Editing an antibody against a single-stranded DNA-binding protein

The target is a single-stranded DNA-binding protein from the Terrabacteria group.

Target sequence, whose residues carry no prefix: MMNEVVLVGRLTKDPEVVTTENNKKRALITLAVPRKFKNVDGIYETDFIRIVLWNVIALNTKEYCKSGDLLGVKGRIQINSYKDSEENTHYSTDIIAEKITFLTSKKANDVQETIEEEE

Starting antibody Fv, with heavy (H:) and light (L:) chains each numbered sequentially: VH: QVQLQESGPGLVKPSETLSLTCSISGVSVNDALWSWIRQSPGKGLEWIGYIFDEVVTEYNPSLKSRLTISVDTSKNQFSLKITSVTAADTAVYYCASGRIVKGKLEDYWGQGTPVTVSS VL: EIVLTQSPATLSVSPGGRASLSCRASQSVSSYLSWYQQKPGQAPRLVIYGASSLATDISPRFSGSRSGTDFNLTISRMQSGDFAVYFCQQDLLLPWTFGQGTKLEIK

In silico complex, binder last:
């Protein structure tokens, strides 16, 4: 059986790492991934894909990546469920990163130059 | 130690298919983003496309309809095919990649293989 | 696509001197601009990435800078191995593109 996701896209913001109650490190990142096809208006839309990073993957991504950097992500889809107070089941879909390849890097120097761009 | 080497026929007839292979050692073909780049007197350096993890490809729009980049994991190789070639496809072809090693970007290039399209 | 225009086309510098090469992007590429060195018969070699970061095993005599869409490569205390063709490349937007090159030759 296979459950695999492979993405190449650009970080939308600097990674932030939090420590959970169980002393695990977690980061939530979002990759901008342009679609390879045009919509009805002739425009290439972009998917903003949320990815969950755990532990050493979260820490390394924070250390090596800044907003705008190009990343390769290999991961898996994880489905979580919960019941609300009315016993209705709700599902969420997460992409859990298993490996990140750092394809470009702008590190700490990008803060000054990124401000110039967002003008 | 990462090494790349291009191989393939140096002479291709017009309208036929140019087919090149890049052999990789020192790293898995699935652990980096691999590019084809060509260089000619008329167009200089031109990025052809890349592949990441066998499945994520991006192609230069100028070549997209004639272009295939693929991976052979069992041989640790990736390949380039360009169909319907013309004299404009005469160039030196390079495979290339890069990795972050100890916080710095380290690039890898093959030696280049000349391809001539001639009757 | 993003056009990178390099100047001058050829630059003559005496050994031990200082070279300054220019690359102008047709639109913003942020800091996603690299500089490559290419000697005759060889593949390009990365010298600067991210506008100003030194690549692995590159002498700090090489430095890069950015002002808006203008980028510069500076080589101080020129050595015989520094005389080559230099290309800038942007990797912000596909297709990734290269400048046309600046030939750096002995005066």
């Amino acid at each position: 059986m296979m459950n695999e996701v492979v993405l190449v896209g650009r970080l939308t913001k600097d990674p932030e790492v939090v420590t959970t109650e169980n002393n695990k490190k977690r980061a939530l990142i979002t990759l901008a991934v342009p679609r390879k096809f045009k919509n009805v208006d002739g425009i290439y839309e972009t998917d903003f894909i949320r990815i969950v990073l755990w532990n050493v993957i979260a820490l390394n991504t924070k250390e090596y990546c800044k907003s705008g950097d190009l990343l390769g992500v290999k991961g898996r889809i994880q489905i979580n469920s919960y019941k609300d107070s009315e016993e209705n089941t709700h599902y969420s879909t997460d992409i859990i990163a298993e490996k990140i390849t750092f394809l470009t890097s702008k590190k700490a120097n990008d803060v000054q130059e990124t401000i110039e761009e967002e003008e | 130690q990462v090494q790349l080497q291009e191989s393939g026929p140096g002479l291709v007839k017009p309208s036929e298919t140019l087919s090149l292979t890049c052999s990789i050692s020192g790293v898995s073909v699935n652990d980096a983003l691999w590019s084809w780049i060509r260089q000619s007197p008329g167009k200089g350096l031109e990025w052809i496309g890349y592949i990441f993890d066998e499945v994520v490809t991006e192609y230069n729009p100028s070549l997209k309809s004639r272009l295939t980049i693929s991976v052979d994991t069992s041989k640790n190789q990736f390949s380039l095919k360009i169909t319907s070639v013309t004299a404009a496809d005469t160039a030196v072809y390079y495979c290339a990649s890069g990795r972050i090693v100890k916080g710095k970007l380290e690039d890898y290039w093959g030696q280049g293989t000349p391809v001539t399209v001639s009757s | 696509e993003i056009v990178l225009t390099q100047s001058p086309a050829t630059l003559s510098v005496s050994p031990g001197g200082r070279a300054s090469l220019s690359c102008r992007a047709s639109q913003s590429v942020s800091s996603y601009l690299s500089w490559y060195q290419q000697k005759p018969g060889q593949a390009p070699r990365l010298v600067i990435y991210g506008a100003s970061s030194l690549a692995t095993d590159i002498s700090p005599r090489f430095s890069g800078s950015r002002s808006g869409t203008d980028f510069n490569l500076t080589i101080s205390r020129m050595q015989s191995g520094d005389f080559a063709v230099y290309f800038c490349q942007q990797d912000l937007l596909l297709p990734w593109t290269f400048g046309q090159g600046t030939k750096l030759e002995i005066k």

All structures and binding changes here are a computational model's predictions, not measurements.

1. What does H:L33->Y/L:Y32->R, in CDR-H1 and CDR-L1, do to the starting design? It is predicted to impair binding severely. Originally, H:L33 rests against L103, while L:Y32 lies across G68, D69, T104 and K106 and hydrogen-bonds to G68 and D69. The variant has no reliable pose, so its contacts cannot be read. Losing such a well-connected ring is a plausible cause, but the bulkier H:Y33 could also contribute. The starting design remains the working design.

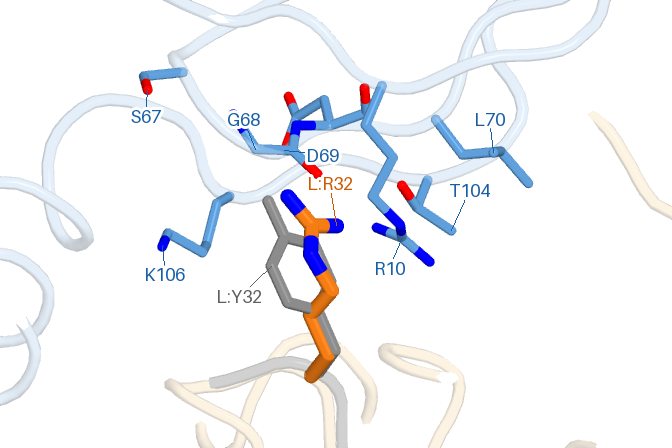
L:Y32->R, laid onto the earlier pose near G68, D69, T104 and K106, with the old side chain gray, the new one orange and target residues blue. Each close-up shows one of several predicted models, with close polar atoms joined by dashes; the text counts only contacts that most of the models share.

2. What about H:R99->Q/L:S28->N, in CDR-H3 and CDR-L1? The variant is more likely to bind, by the model. Neither old residue has a lasting contact, whereas H:Q99 settles against T101 and L:N28 brushes E113. The pose shifts: H:I100 pairs its backbone with that of F102, L:S31 hydrogen-bonds to D110, and L:D91 meets T104. A smaller, neutral glutamine may suit this strand better than arginine, though the edits are not separated. Both enter the working design.

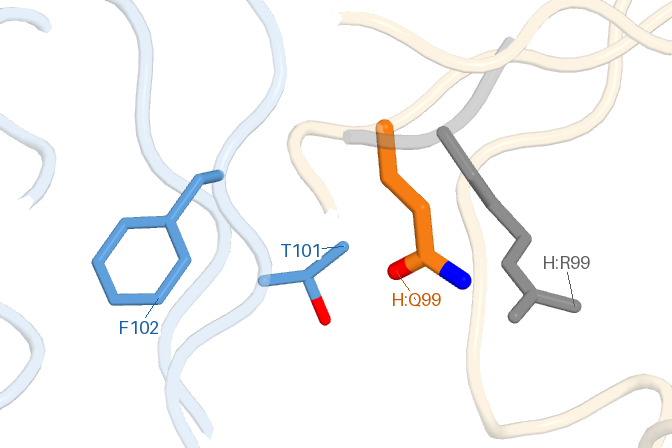
H:R99->Q beside target T101 and F102.

3. How does H:D53->E/L:D91->M, in CDR-H2 and CDR-L3, fare? It is predicted to be helpful. The longer H:E53 moves its salt bridge from K74 to K99, still touching V6 and K74 and still near the like-charged E4. L:M91 keeps the backbone hydrogen bond to R10 and the contact with T104, now without a charge. Among other adjustments, H:N30 gains a backbone hydrogen bond to K99, and L:R66 loses a salt bridge to E113. Either the acid's longer reach or the nonpolar methionine could explain the gain, and both are carried forward.

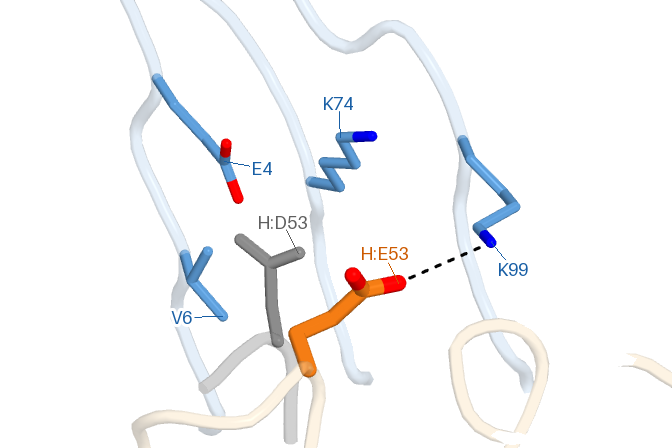
H:D53->E among target E4, V6, K74 and K99.

4. What follows from H:L33->P/H:T57->A, in CDR-H1 and CDR-H2? Binding is predicted to suffer greatly. H:P33 keeps the contact with L103 and adds T101, and H:A57 retains the backbone hydrogen bond to K36, so local contacts do not explain the result. The pose moves, however: H:Y50 and L:W96 gain contacts, while H:F52 leaves V73 and L:Y32 leaves T104. Proline's constrained backbone, or the loss of the branched threonine, may reshape the loops. Neither edit is kept.

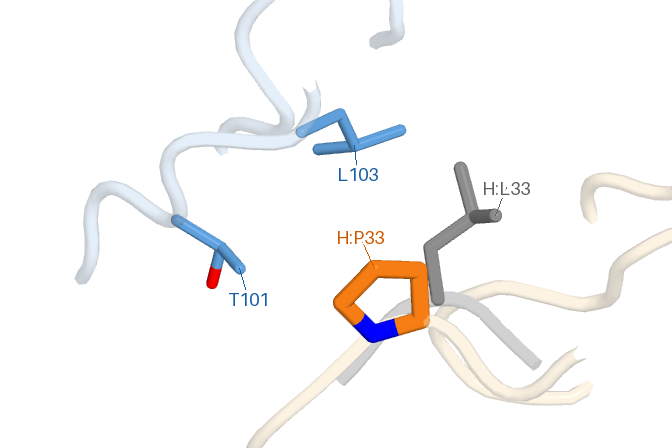
H:L33->P next to target T101 and L103.

5. Does H:G103->S, in CDR-H3, make a difference? It is predicted to be harmless, with no clear benefit. Glycine only grazes Y64 and N109, and serine is just as loosely placed beside Y64, D110 and V111. A small polar side chain appears to fit here without finding a firm partner. The working design keeps glycine.

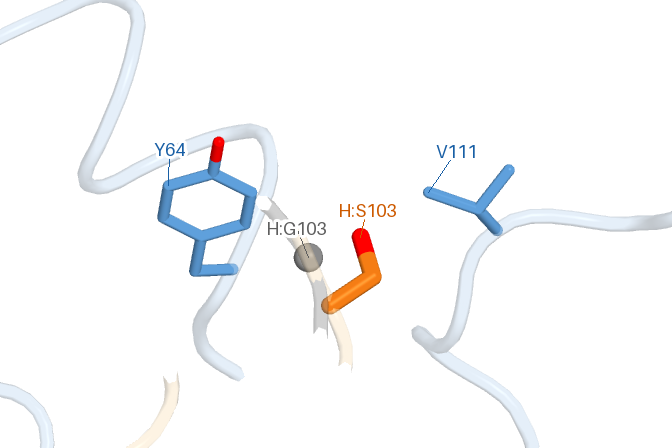
H:G103->S near target Y64 and V111.

6. And H:G98->V, at the base of the same loop? This edit is predicted to improve binding. Both residues make only glancing contact with L103, and L:S31 loses its contact with K106, so the contacts offer no explanation. Valine allows fewer backbone conformations than glycine and might steady the loop. It joins the working design.

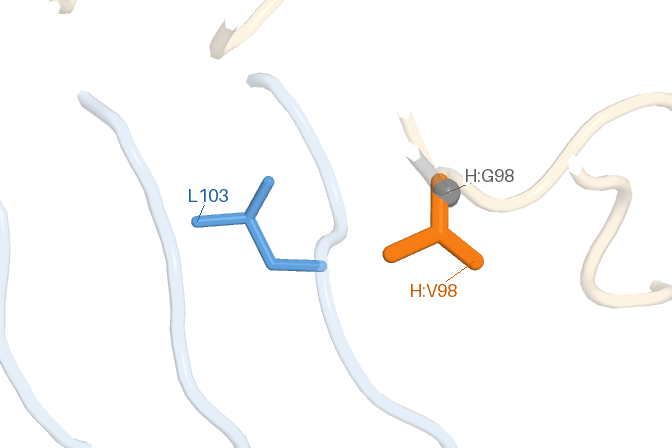
H:G98->V near target L103.

7. What comes of L:S30->D in CDR-L1? By the model, the variant is about as likely to bind as the working design. Serine scarcely reaches K106, while aspartate forms a salt bridge with it. A charge pair with a flexible loop lysine may earn little more than both groups already get from water. Serine stays.

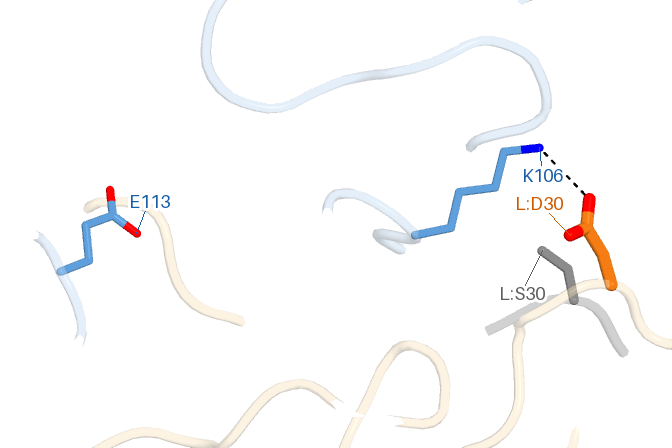
L:S30->D with target K106 and E113.

8. What is the effect of H:I100->Y in CDR-H3? It is predicted to be very harmful. Isoleucine nestles against Y64, F102 and S105 and makes a backbone-to-backbone hydrogen bond with F102. Tyrosine still touches F102 and S105 and gains a hydrogen bond to S105, but loses both Y64 and the backbone pairing. H:Q99 also leaves T101. The ring seems too large to let the loop lie along the target strand, and the edit is dropped.

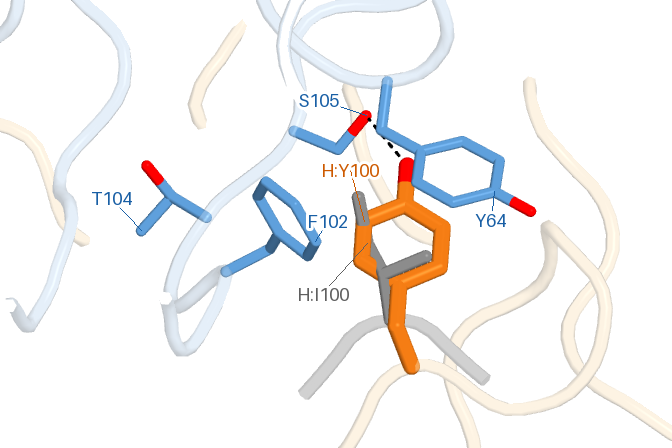
H:I100->Y among target Y64, F102, T104 and S105.

9. Where does H:D31->R/H:G103->L, in CDR-H1 and CDR-H3, lead? The model finds this variant less likely to bind. H:D31 has a salt bridge to K99, whereas arginine brings a like charge and only skims K99 and T101. H:L103 makes fuller contact than glycine, with E63, Y64 and V111, but the pose shifts and H:Q99 loses T101. Charge reversal is a reasonable suspect, although the leucine may also displace its loop. Both edits are set aside.

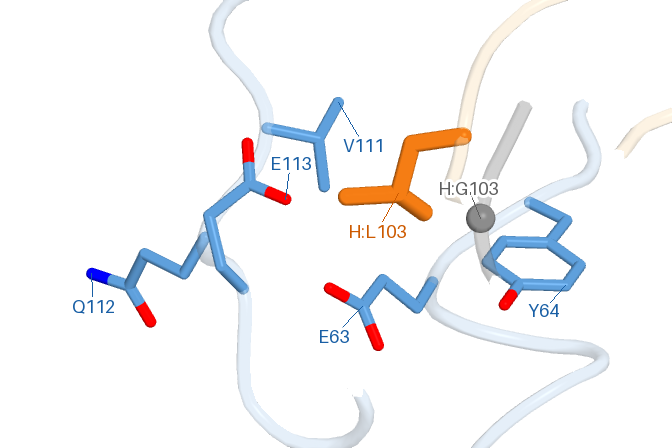
H:G103->L near target E63, Y64 and V111.

10. How about H:L105->R/L:Y32->P, in CDR-H3 and CDR-L1? A large loss of binding is predicted. H:L105 leans on T104, but arginine finds no stable partner. Proline gives up all of L:Y32's hydrogen bonds and keeps only a faint touch on T104. H:I100 also trades Y64 for L103 and T104. Both variants lacking L:Y32 fare badly, which suggests that its ring and hydrogen bonding matter, though each carries a second edit. The working design is unchanged.

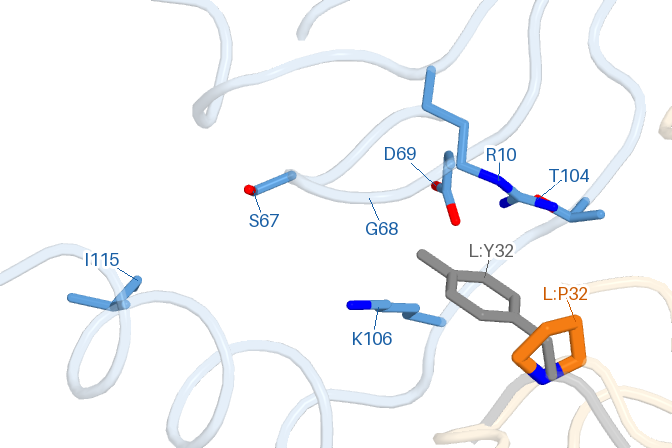
L:Y32->P near target G68, D69, T104 and K106.

11. What happens with L:G50->D in CDR-L2? The variant is far less likely to bind, by the model. Glycine sits lightly against S105 and D110. Aspartate forms a salt bridge to K66, but L:Y32 loses its contact with K106. The added side chain may crowd the target loop, or bring an unwelcome charge near D110. Glycine is retained.

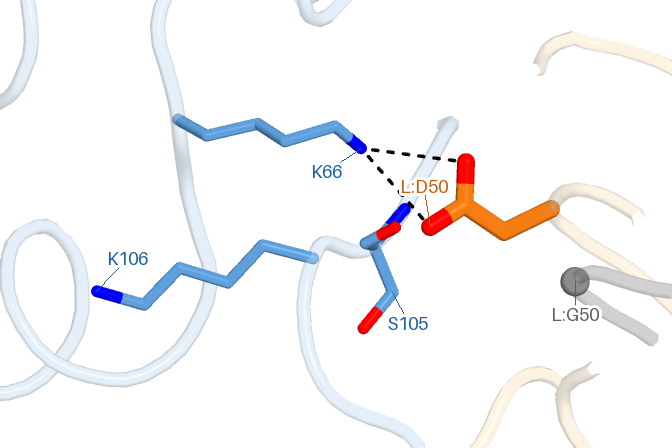
L:G50->D with target K66, S105 and K106.

12. How does H:F52->M in CDR-H2 compare? It is predicted to impair binding. Phenylalanine covers V6, V8, G72, V73 and T101, while methionine reaches only V8 and G72. Both side chains are hydrophobic, so shape probably decides: a broad, flat ring spans these strands better than a thin, flexible chain. Phenylalanine remains.

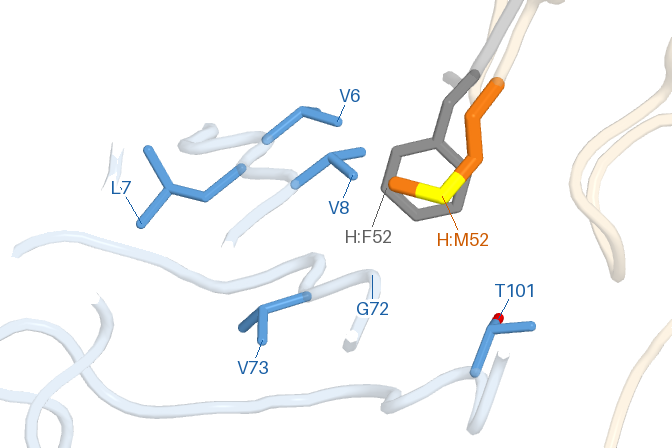
H:F52->M over target V6, V8, G72, V73 and T101.

13. What does H:L105->Y/L:S30->R, in CDR-H3 and CDR-L1, bring? The pair is predicted to leave binding about the same. Where leucine meets only T104, tyrosine spreads over L103, T104 and S105 and hydrogen-bonds to the L103 backbone. L:R30 replaces serine's slight touch on K106 with a hydrogen bond to the S67 backbone. Meanwhile L:Y32 loses K106 and L:M91 loses T104, so gains and losses may cancel. Neither edit is adopted.

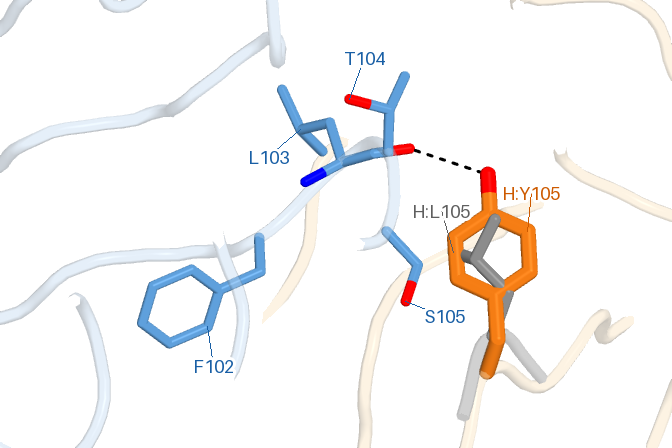
H:L105->Y alongside target L103, T104 and S105.

14. And what of L:S30->R/L:G50->N, in CDR-L1 and CDR-L2? This pair is predicted to be strongly harmful. L:R30 again bonds to the S67 backbone, and L:N50 turns glycine's light contact into a hydrogen bond with the S105 backbone. Yet L:Y32 loses K106 and H:Q99 loses T101. Since L:R30 is tolerated in variant 13 and L:D50 is harmful alone, suspicion falls on L:N50. Asparagine is neutral, so added bulk or lost glycine flexibility explains both results better than charge. The pair is discarded.

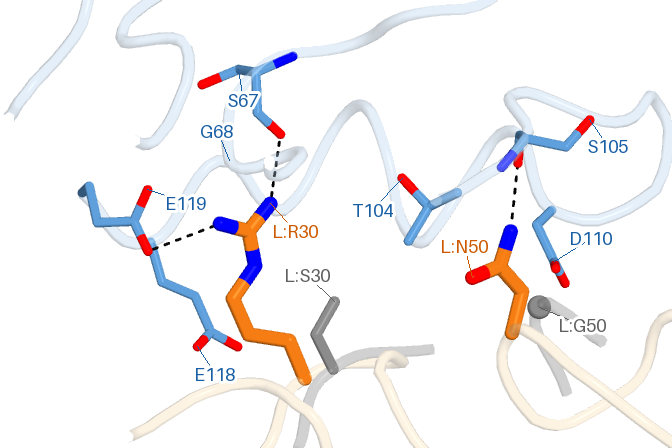
L:S30->R/L:G50->N near target S67, G68, S105 and D110.

The best design overall is variant 6, which carries H:D53->E/H:G98->V/H:R99->Q/L:S28->N/L:D91->M. By the model, it is far more likely to bind than the starting design, and its predicted interface is confident.

Final sequences: VH: QVQLQESGPGLVKPSETLSLTCSISGVSVNDALWSWIRQSPGKGLEWIGYIFEEVVTEYNPSLKSRLTISVDTSKNQFSLKITSVTAADTAVYYCASVQIVKGKLEDYWGQGTPVTVSS VL: EIVLTQSPATLSVSPGGRASLSCRASQNVSSYLSWYQQKPGQAPRLVIYGASSLATDISPRFSGSRSGTDFNLTISRMQSGDFAVYFCQQMLLLPWTFGQGTKLEIK

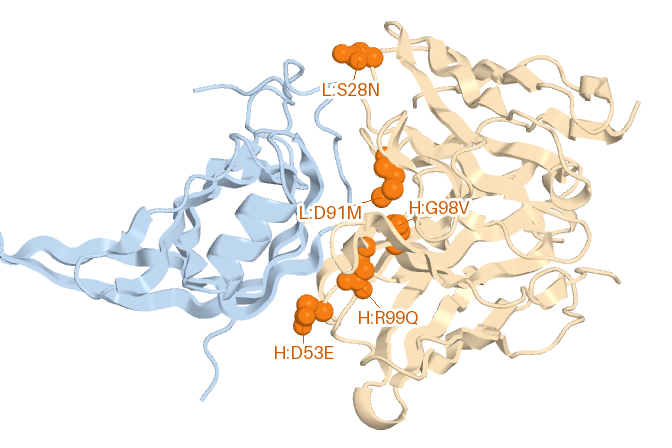
The final complex, with the target pale blue, the binder pale orange and side chains that differ from the start as orange spheres.

What, then, does this target want from a binder? The predictions favor hydrophobic cover for its strands: a flat aromatic at H:F52 over V6, V8 and G72, and a compact, branched H:I100 that meets Y64 and pairs with the F102 backbone. H:L33, H:V55, H:V56 and L:W96 add nonpolar contacts. With less certainty, since these residues change only in paired edits, the model favors L:Y32 against G68 and D69, acids at H:D31 and H:E53 facing K99, and uncharged H:Q99 and L:M91 beside T101 and T104. It also prefers valine to glycine at H:98, while L:30 appears tolerant of either charge.

The predictions argue against adding a side chain at L:G50, putting tyrosine at H:100 or slimming H:F52, and they caution against replacing H:L33 or L:Y32 or reversing the charge at H:31. A new salt bridge or hydrogen bond is not enough for a predicted gain, especially when it comes at the cost of existing contacts.